# Antibody replacements against a winged helix-turn-helix protein

The target is a winged helix-turn-helix domain-containing protein from Acinetobacter baumannii.

Target sequence: VIGIVSQNIDSPTNPVRFTHHKIQIHDLILDSATQTVVRAGNNIELPPIQFKLLKILMRQSPKVVTKQELMMELWGDEEPESDALRSHIYNLRKMVDKPFDPKLLHTVAGVGLKIALEDSAA

Starting Fv, heavy (HC) and light (LC) chains each numbered sequentially: VH: EVQLVESGGGVVQPGGSLRLSCVASGFTFRSTDMNWVRQAPGKGLEWVAFVGFGIDNKYYAESVRGRFTISRDDSKNTVFLQMDSLRPEDTAIYYCAKEPEVYDEDDDDSYLDHWGQGTLVTVSS VL: QSALTQPASVSGSPGQSITISCTGTSSEVGRLKVVSWYRQHPGEAPKAIIFDVSKRPSGISNRFSGSKFGNTASLTISGLQAEDEADYYCAAYGIYQRWLFGGGTKVTVL

Predicted starting complex, target first:
């Protein structure tokens, strides 16, 4: 059996299932098992903090994740210097979003960040 | 005025080590991503390493991965490049270069907007 | 071999326009959205002249312009002058690296 624990889904007769290790939103794919990221068919190498940041946003997609929630998930009670999250968001965007279309990583002013495929109704 | 002043270059034998420094002034260093770019004599530019102002935010060229270590000390406005296991092909002028200051994580400008004058590293026996 | 291909040299007469190309592979098309151009006079450090395909840093003449079509970015220098004689490099993000430079183009003013 590959996978140790799957979603506890149900009736007493269902087998333990392997949980999801891949998340895909449009052409952005994150694989937790291999620690890989692909955008528009391109492998993207990310530092561990940025990989985790991306994973948090993708798991919550299309919901907005507040900066305070991101700080807690990334560093828990050990708050980093005030610039650390800003630096990682900026650099994550430069690696996985800025070179590509459509844009998937969005700042929601006063609230936080989300990853979502949004329609461009022109 | 933005200034980037590299130092620490010199002559070293293959297998040796050097530590380069780049002292910065005239901008908010702690909000600025920093790079090393090198140029072998008579050759083109080659990006070497990147350090962002966030913890664990580093990238290396494949040619130097495992041998070079970039770091920064924000209290001294200084970027370092520790170069170990040096090879003759590492002979080059090493430039320190900055990216634009990041005031907002939505800032979109991406380039090497200021460069130092470089420091020469020569690896020969 | 460089993932960004530039011609080795380009020449022109004073007053003319010249164009320098920077071509990536098809897998790098998105990366050319983050292309910048640097000029280097002999014995000097490089200086940024174009970023994000077509934007000019403050203080750079409007004789320099950038564009992109498909998998090729271009730098155009209009009204060619003697001081434009230099080496020119494009740069973009790489797949596994932060930056990749093209091989450089020597511009000669005839």
């Amino acid at each position: 059996v590959i996978g140790i624990v799957s979603q506890n889904i149900d009736s007493p007769t269902n087998p333990v299932r392997f949980t999801h290790h891949k998340i895909q939103i449009h052409d952005l794919i994150l694989d937790s098992a291999t620690q890989t990221v692909v955008r528009a068919g391109n492998n993207i190498e990310l530092p561990p903090i940025q990989f985790k940041l991306l994973k948090i946003l993708m798991r919550q997609s299309p919901k907005v994740v507040t900066k305070q929630e991101l700080m807690m998930e990334l560093w828990g009670d050990e708050e980093p210097e005030s610039d650390a999250l800003r630096s990682h968001i900026y650099n994550l965007r430069k690696m996985v979003d800025k070179p590509f279309d459509p844009k998937l990583l969005h700042t929601v002013a006063g609230v936080g960040l989300k990853i979502a495929l949004e329609d461009s109704a022109a | 005025e933005v200034q980037l002043v590299e130092s620490g270059g010199g002559v070293v034998q293959p297998g040796g080590s050097l530590r380069l420094s780049c002292v910065a002034s005239g901008f908010t260093f702690r909000s600025t991503d920093m790079n090393w770019v090198r140029q072998a004599p008579g050759k083109g530019l080659e990006w070497v390493a990147f350090v962002g102002f966030g913890i664990d935010n580093k990238y290396y060229a494949e040619s130097v991965r495992g041998r070079f270590t970039i770091s920064r000390d924000d209290s001294k406005n200084t970027v370092f490049l520790q170069m170990d296991s040096l090879r003759p092909e590492d002979t080059a002028i090493y430039y320190c270069a900055k990216e634009p200051e990041v005031y907002d994580e939505d800032d979109d400008d991406s380039y090497l907007d200021h460069w130092g004058q470089g420091t020469l590293v020569t690896v020969s026996s | 071999q460089s993932a960004l291909t530039q011609p080795a040299s380009v020449s022109g007469s004073p007053g003319q326009s010249i164009t320098i190309s920077c071509t990536g592979t098809s897998s790098e098309v998105g990366r050319l959205k983050v292309v910048s151009w640097y000029r280097q006079h002999p014995g000097e450090a490089p200086k940024a002249i174009i970023f994000d395909v077509s934007k000019r840093p403050s203080g750079i003449s409007n004789r320099f312009s950038g564009s992109k079509f498909g998998n090729t970015a271009s730098l155009t220098i209009s009204g060619l002058q003697a001081e434009d004689e230099a080496d020119y490099y494009c740069a973009a993000y790489g797949i596994y690296q932060r930056w990749l430079f093209g091989g450089g183009t020597k511009v000669t003013v005839l």

All structures and outcomes here are computed predictions, with nothing measured in a lab.

## HC G54→E, LC V34→Y/Y96→N

Would you expect these replacements to loosen the starting antibody's hold?

Prediction: No, it tightens greatly, and this design becomes the template.

In CDR-L3, LC Y96 rests against target N43, whereas the smaller asparagine hydrogen-bonds to the N43 and E45 backbone and packs against E45 and M95. LC Y34 (CDR-L1) keeps valine's contact with target K98 and adds a hydrogen bond to K103. HC E54 (CDR-H2), like glycine, only grazes the target. The new bonds plausibly help, but no replacement is tested alone.

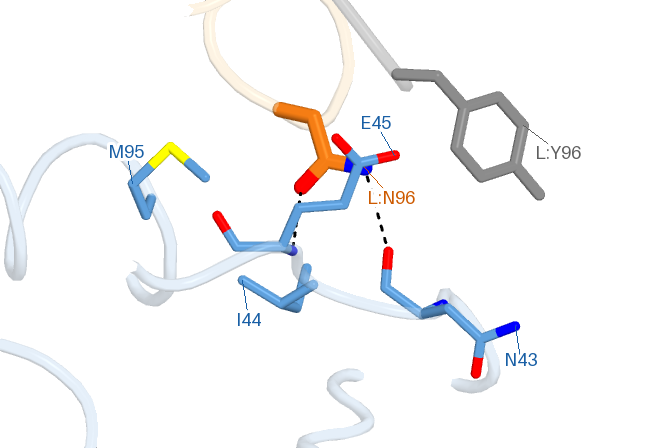
LC Y96→N by target N43, E45 and M95, old binder overlaid on the new pose (old side chain gray, new orange, target blue). Here and below, any dashes link polar atoms that lie close in one sampled model; a bond that most other predictions lack is treated as absent in the text.

## HC Y103→T/E105→D, LC N96→Q

Do these replacements tend to improve or spoil binding?

Prediction: They spoil it badly.

Glutamine, one carbon longer, loses LC N96's bonds to the target backbone, suggesting that reach matters there. In CDR-H3, HC D105 keeps glutamate's salt bridge to target K67 and adds one to R93, while HC 103 merely brushes R86 as either residue.

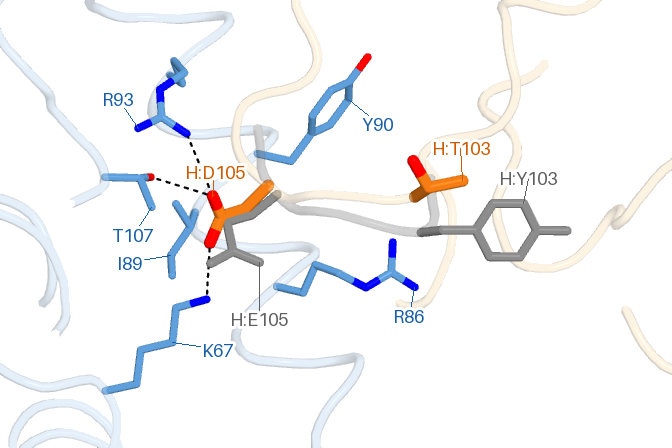
HC Y103→T/E105→D near target K67, R86 and R93.

## HC Y59→W, LC I95→L/Q97→Y

Is binding gained or reduced with this trio?

Prediction: Sharply reduced.

Tryptophan lacks the hydroxyl of HC Y59 (CDR-H2) and loses its bond to the target's E45 backbone. In CDR-L3, LC L95 keeps target N42 but gives up F100, and LC Y97 trades a hydrogen bond with K94 for one with the N91 backbone. Any of these could contribute.

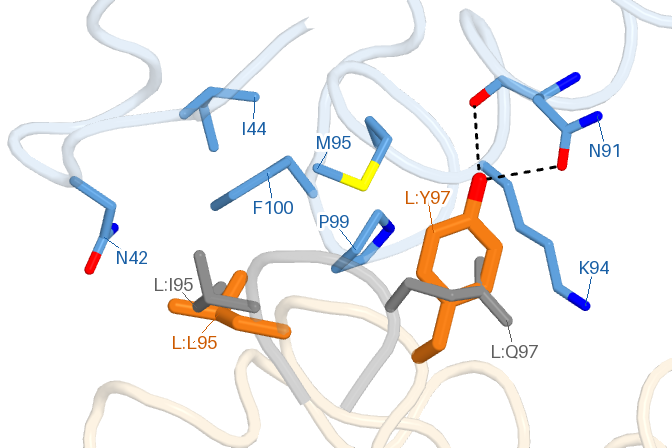
LC I95→L/Q97→Y near target N42, N91, K94 and F100.

## HC V102→E/D109→E, LC I95→Q

If we swap these in, does the antibody hold on any differently?

Prediction: Yes, it loses much of its hold.

No reliable pose emerges, so the new contacts are unknown. In the template, HC V102 (CDR-H3) lies against target Y90 and LC I95 against N42 and F100, while HC D109 hardly engages. Burying a charge beside Y90 may be costly.

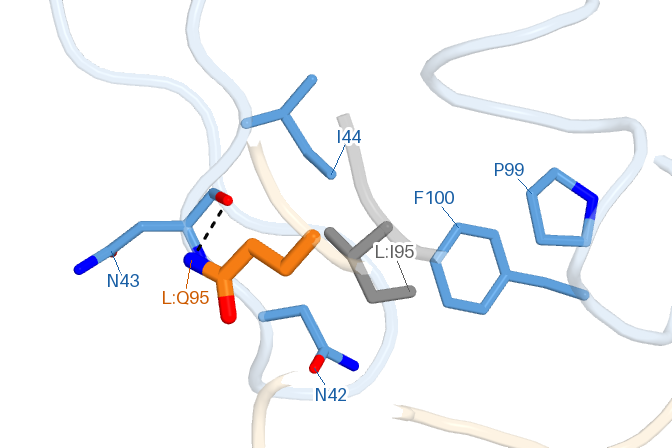
LC I95→Q near target N42 and F100.

## LC Y34→W/N96→R

Would you expect this pair to loosen the hold?

Prediction: Yes, greatly.

LC W34 still covers target K98, exchanging the K103 hydrogen bond for one to the K98 backbone. LC R96 only skims N43, losing asparagine's backbone bonds. As with glutamine, a longer side chain seems to fit this target loop poorly.

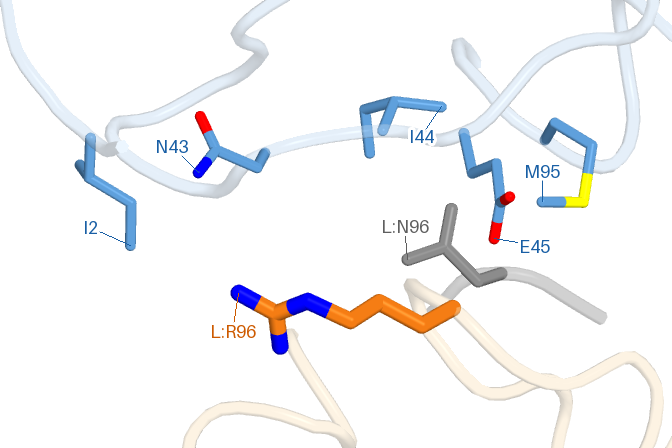
LC N96→R near target N43, E45 and M95.

## HC N57→Q/E105→D, LC R31→G

Does this combination improve or spoil binding?

Prediction: It improves it, and all three replacements enter the template.

HC Q57 (CDR-H2) leaves asparagine's bond with target N91 to hydrogen-bond with Q50 and pack against P47. HC D105 again bridges both K67 and R93, although HC D106 loses its own R93 bridge. LC G31 (CDR-L1) removes an arginine that made little contact. HC D105 also appears in an earlier, much weaker design, so it probably does not explain that loss.

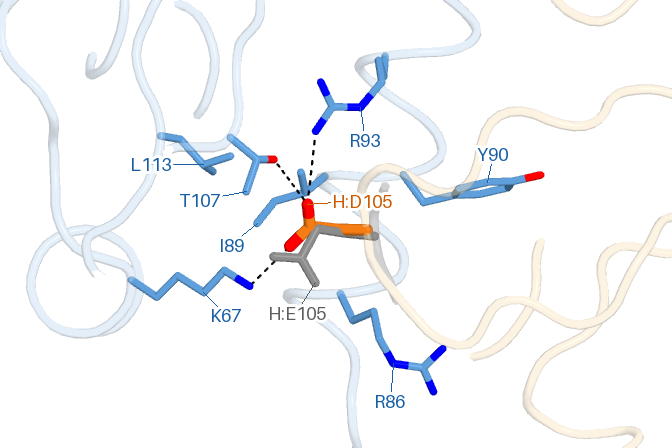
HC E105→D near target K67, R86, I89 and R93.

## HC S110→T, LC Y93→F

Is binding gained or reduced with these two?

Prediction: Gained, and both join the template.

In CDR-H3, HC T110 hydrogen-bonds to target K98, which serine only grazes. LC F93 (CDR-L3) packs against K94, K98 and P99 just as tyrosine does. Lysine stems and proline offer a nonpolar surface, so the hydroxyl seems dispensable. Either replacement could supply the gain.

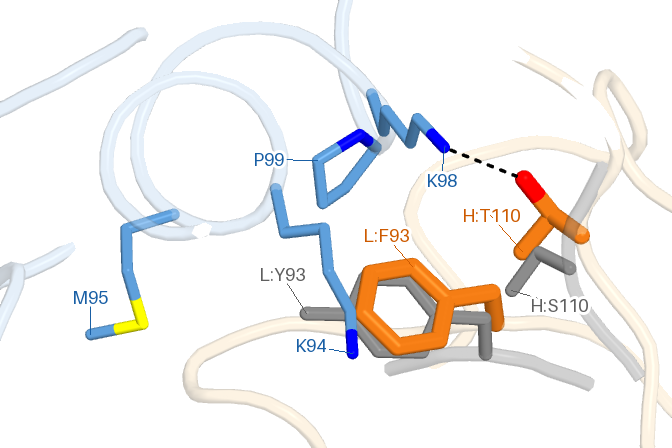
HC S110→T and LC Y93→F near target K94, K98 and P99.

## HC Y103→N, LC F93→I

With these swapped in, does the hold change?

Prediction: Yes, it weakens.

LC I93 loses the ring's packing against target K94 and K98 and scarcely reaches P99. HC 103 stays marginal to R86. The missing ring is the visible explanation, though an effect on CDR-H3 shape remains possible.

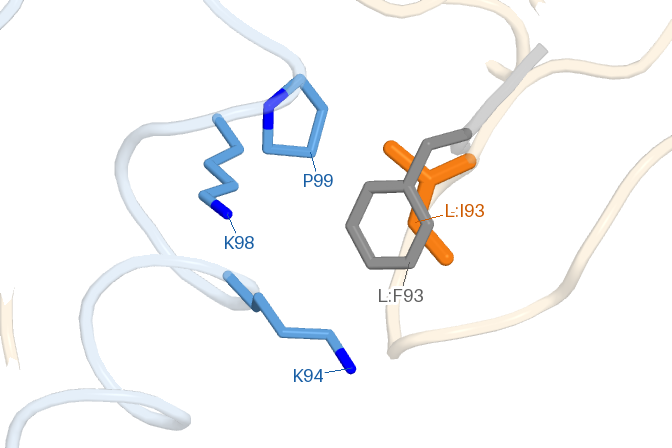
LC F93→I near target K94, K98 and P99.

## HC F50→N/D105→P, LC G31→M

Would you expect these to loosen the hold?

Prediction: Yes, by a wide margin.

HC P105 still packs against target R86 and I89 but cannot form salt bridges with K67 and R93, a likely cost even though HC D106 regains R93. HC 50 (CDR-H2) makes little contact either way. LC M31 adds contacts along target P99 to D101 without rescuing the design.

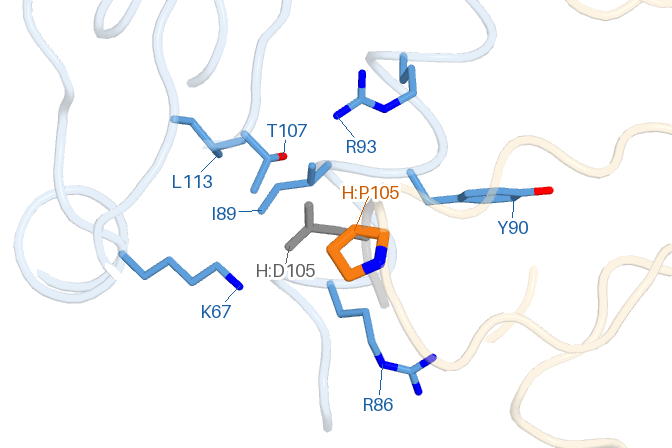
HC D105→P near target K67, R86, I89 and R93.

## HC Y103→R, LC N96→E

Does this pair tend to improve or spoil binding?

Prediction: It spoils it severely.

LC E96 keeps none of asparagine's contacts. It is longer, has no side-chain hydrogen-bond donor and may be repelled by target E45. HC R103 hardly meets target R86, though it brings a like charge nearby.

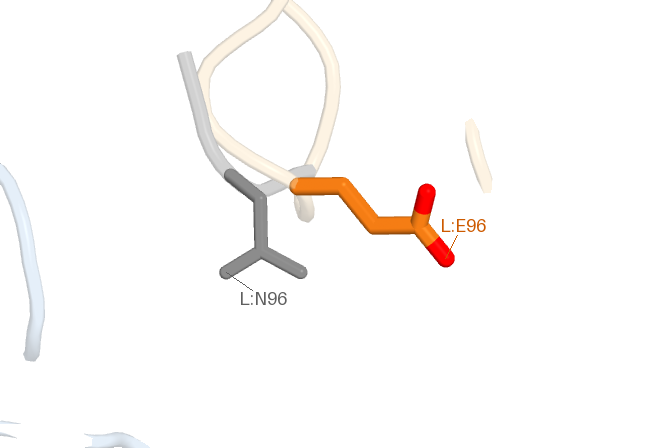
LC N96→E, old binder overlaid on the new pose, with no target residue near enough to draw.

## HC D33→E, LC K33→N/I95→N

Is binding gained or reduced here?

Prediction: Neither; it is about the same, and the template stays.

HC E33 (CDR-H1) preserves the salt bridge to target K94. LC N33 (CDR-L1) loses lysine's contacts with F100 and D101 but removes a like charge beside K103. LC N95 moves from N42 and F100 to bond with the N43 and E45 backbone. Gains and losses may cancel.

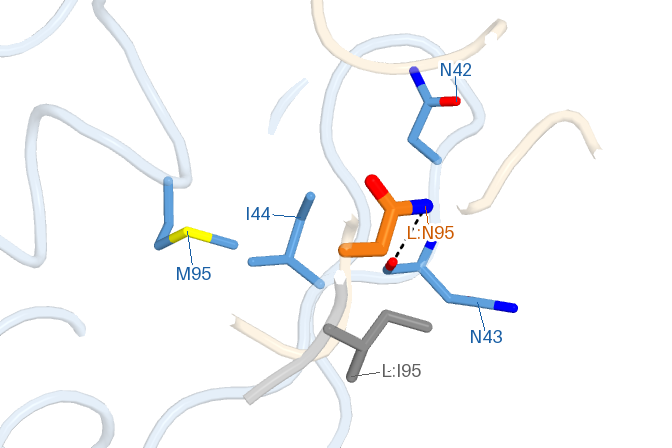
LC I95→N near target N42, N43 and I44, old binder overlaid on the new pose.

## HC Q57→F/Y103→T, LC K33→G

If we swap in this set, is the hold any different?

Prediction: Yes, it is far weaker.

HC F57 packs against target P47, Q50, H88 and N91 but cannot hydrogen-bond to Q50. LC G33 abandons F100 and D101, and HC T103 remains peripheral. The whole pose shifts, perhaps to accommodate the new ring, which makes the cause hard to assign.

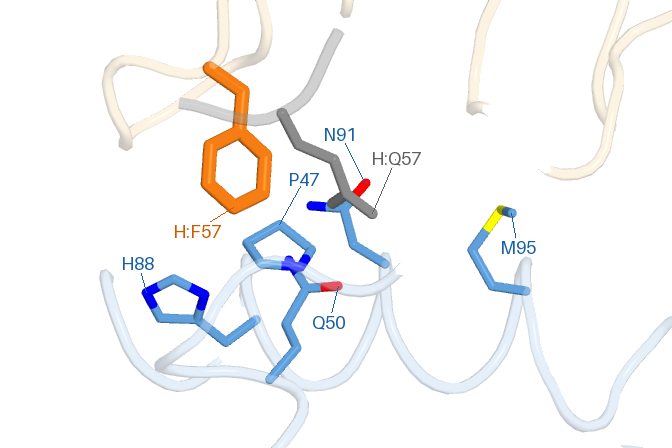
HC Q57→F near target P47, Q50, H88 and N91.

## HC S31→Y/D33→F/D108→M

Would you expect these three to loosen the hold?

Prediction: Yes, considerably.

HC F33 replaces the salt bridge to target K94 with packing against Y90, N91 and K94. HC Y31 (CDR-H1) bonds to D83 instead of R86, and HC M108 (CDR-H3) loses a backbone hydrogen bond to K98. Removing two acids from this basic surface probably outweighs the added packing.

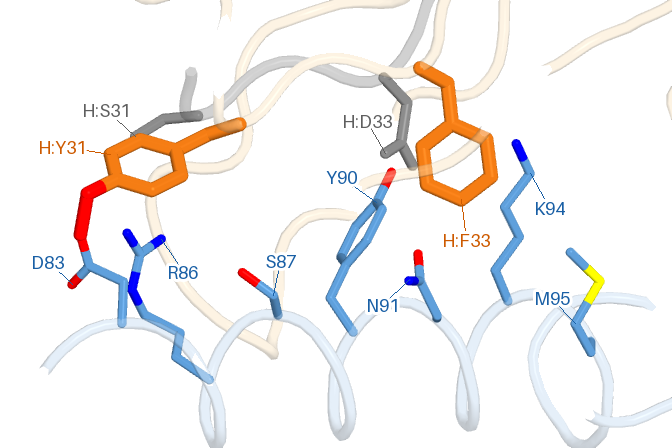
HC S31→Y/D33→F near target D83, R86, Y90 and K94.

## HC Q57→P/Y103→L, LC F93→I

Do these replacements improve or spoil binding?

Prediction: They spoil it greatly.

HC P57 loses target P47 and Q50, and LC I93 loses K94, K98 and P99, so two patches go at once. HC L103, like tyrosine, only brushes R86.

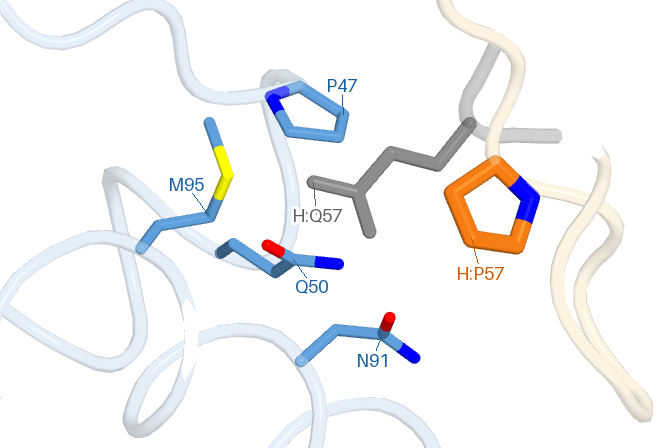
HC Q57→P near target P47, Q50 and N91.

## HC G54→E/N57→Q/E105→D/S110→T, LC R31→G/V34→Y/Y93→F/Y96→N

The best design carries these eight replacements and is predicted to bind far better than the starting antibody, with a confidently modelled interface.

Final sequence: VH: EVQLVESGGGVVQPGGSLRLSCVASGFTFRSTDMNWVRQAPGKGLEWVAFVGFEIDQKYYAESVRGRFTISRDDSKNTVFLQMDSLRPEDTAIYYCAKEPEVYDDDDDDTYLDHWGQGTLVTVSS VL: QSALTQPASVSGSPGQSITISCTGTSSEVGGLKYVSWYRQHPGEAPKAIIFDVSKRPSGISNRFSGSKFGNTASLTISGLQAEDEADYYCAAFGINQRWLFGGGTKVTVL

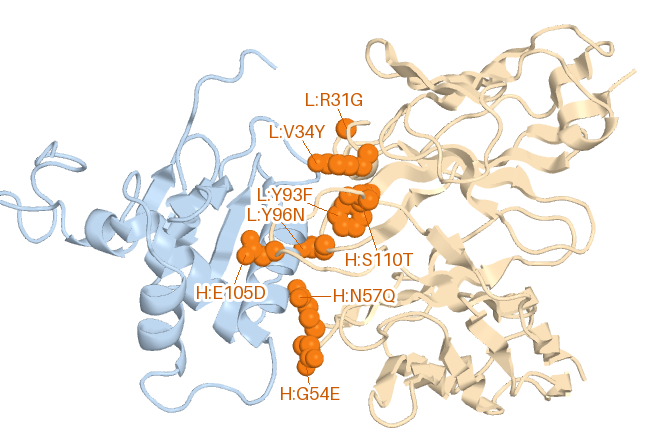
The final complex, target pale blue and antibody pale orange, with side chains changed from the start as orange spheres.

What does this target want from a binder? Since replacements always come in groups, each preference is an inference.

For the target's basic helical surface, the predictions favor acids: aspartate at HC 105 between K67 and R93, and aspartate or glutamate at HC 33 facing K94. They favor nonpolar packing alongside, with HC V102 on target Y90 and an aromatic ring, preferably phenylalanine, at LC 93 across K94, K98 and P99. HC T110 and LC Y34 also engage K98.

Around target N43 to Q50, they favor hydrogen-bonding side chains of the right length: LC N96 and HC Y59 for the loop backbone, and HC Q57 for Q50.

They disfavor glutamine, arginine or glutamate at LC 96, isoleucine at LC 93, phenylalanine or proline at HC 57, and losing the acid at HC 33 or 105. HC Y103 is also safer left alone: every design replacing it fares worse, though its slight contact does not explain why.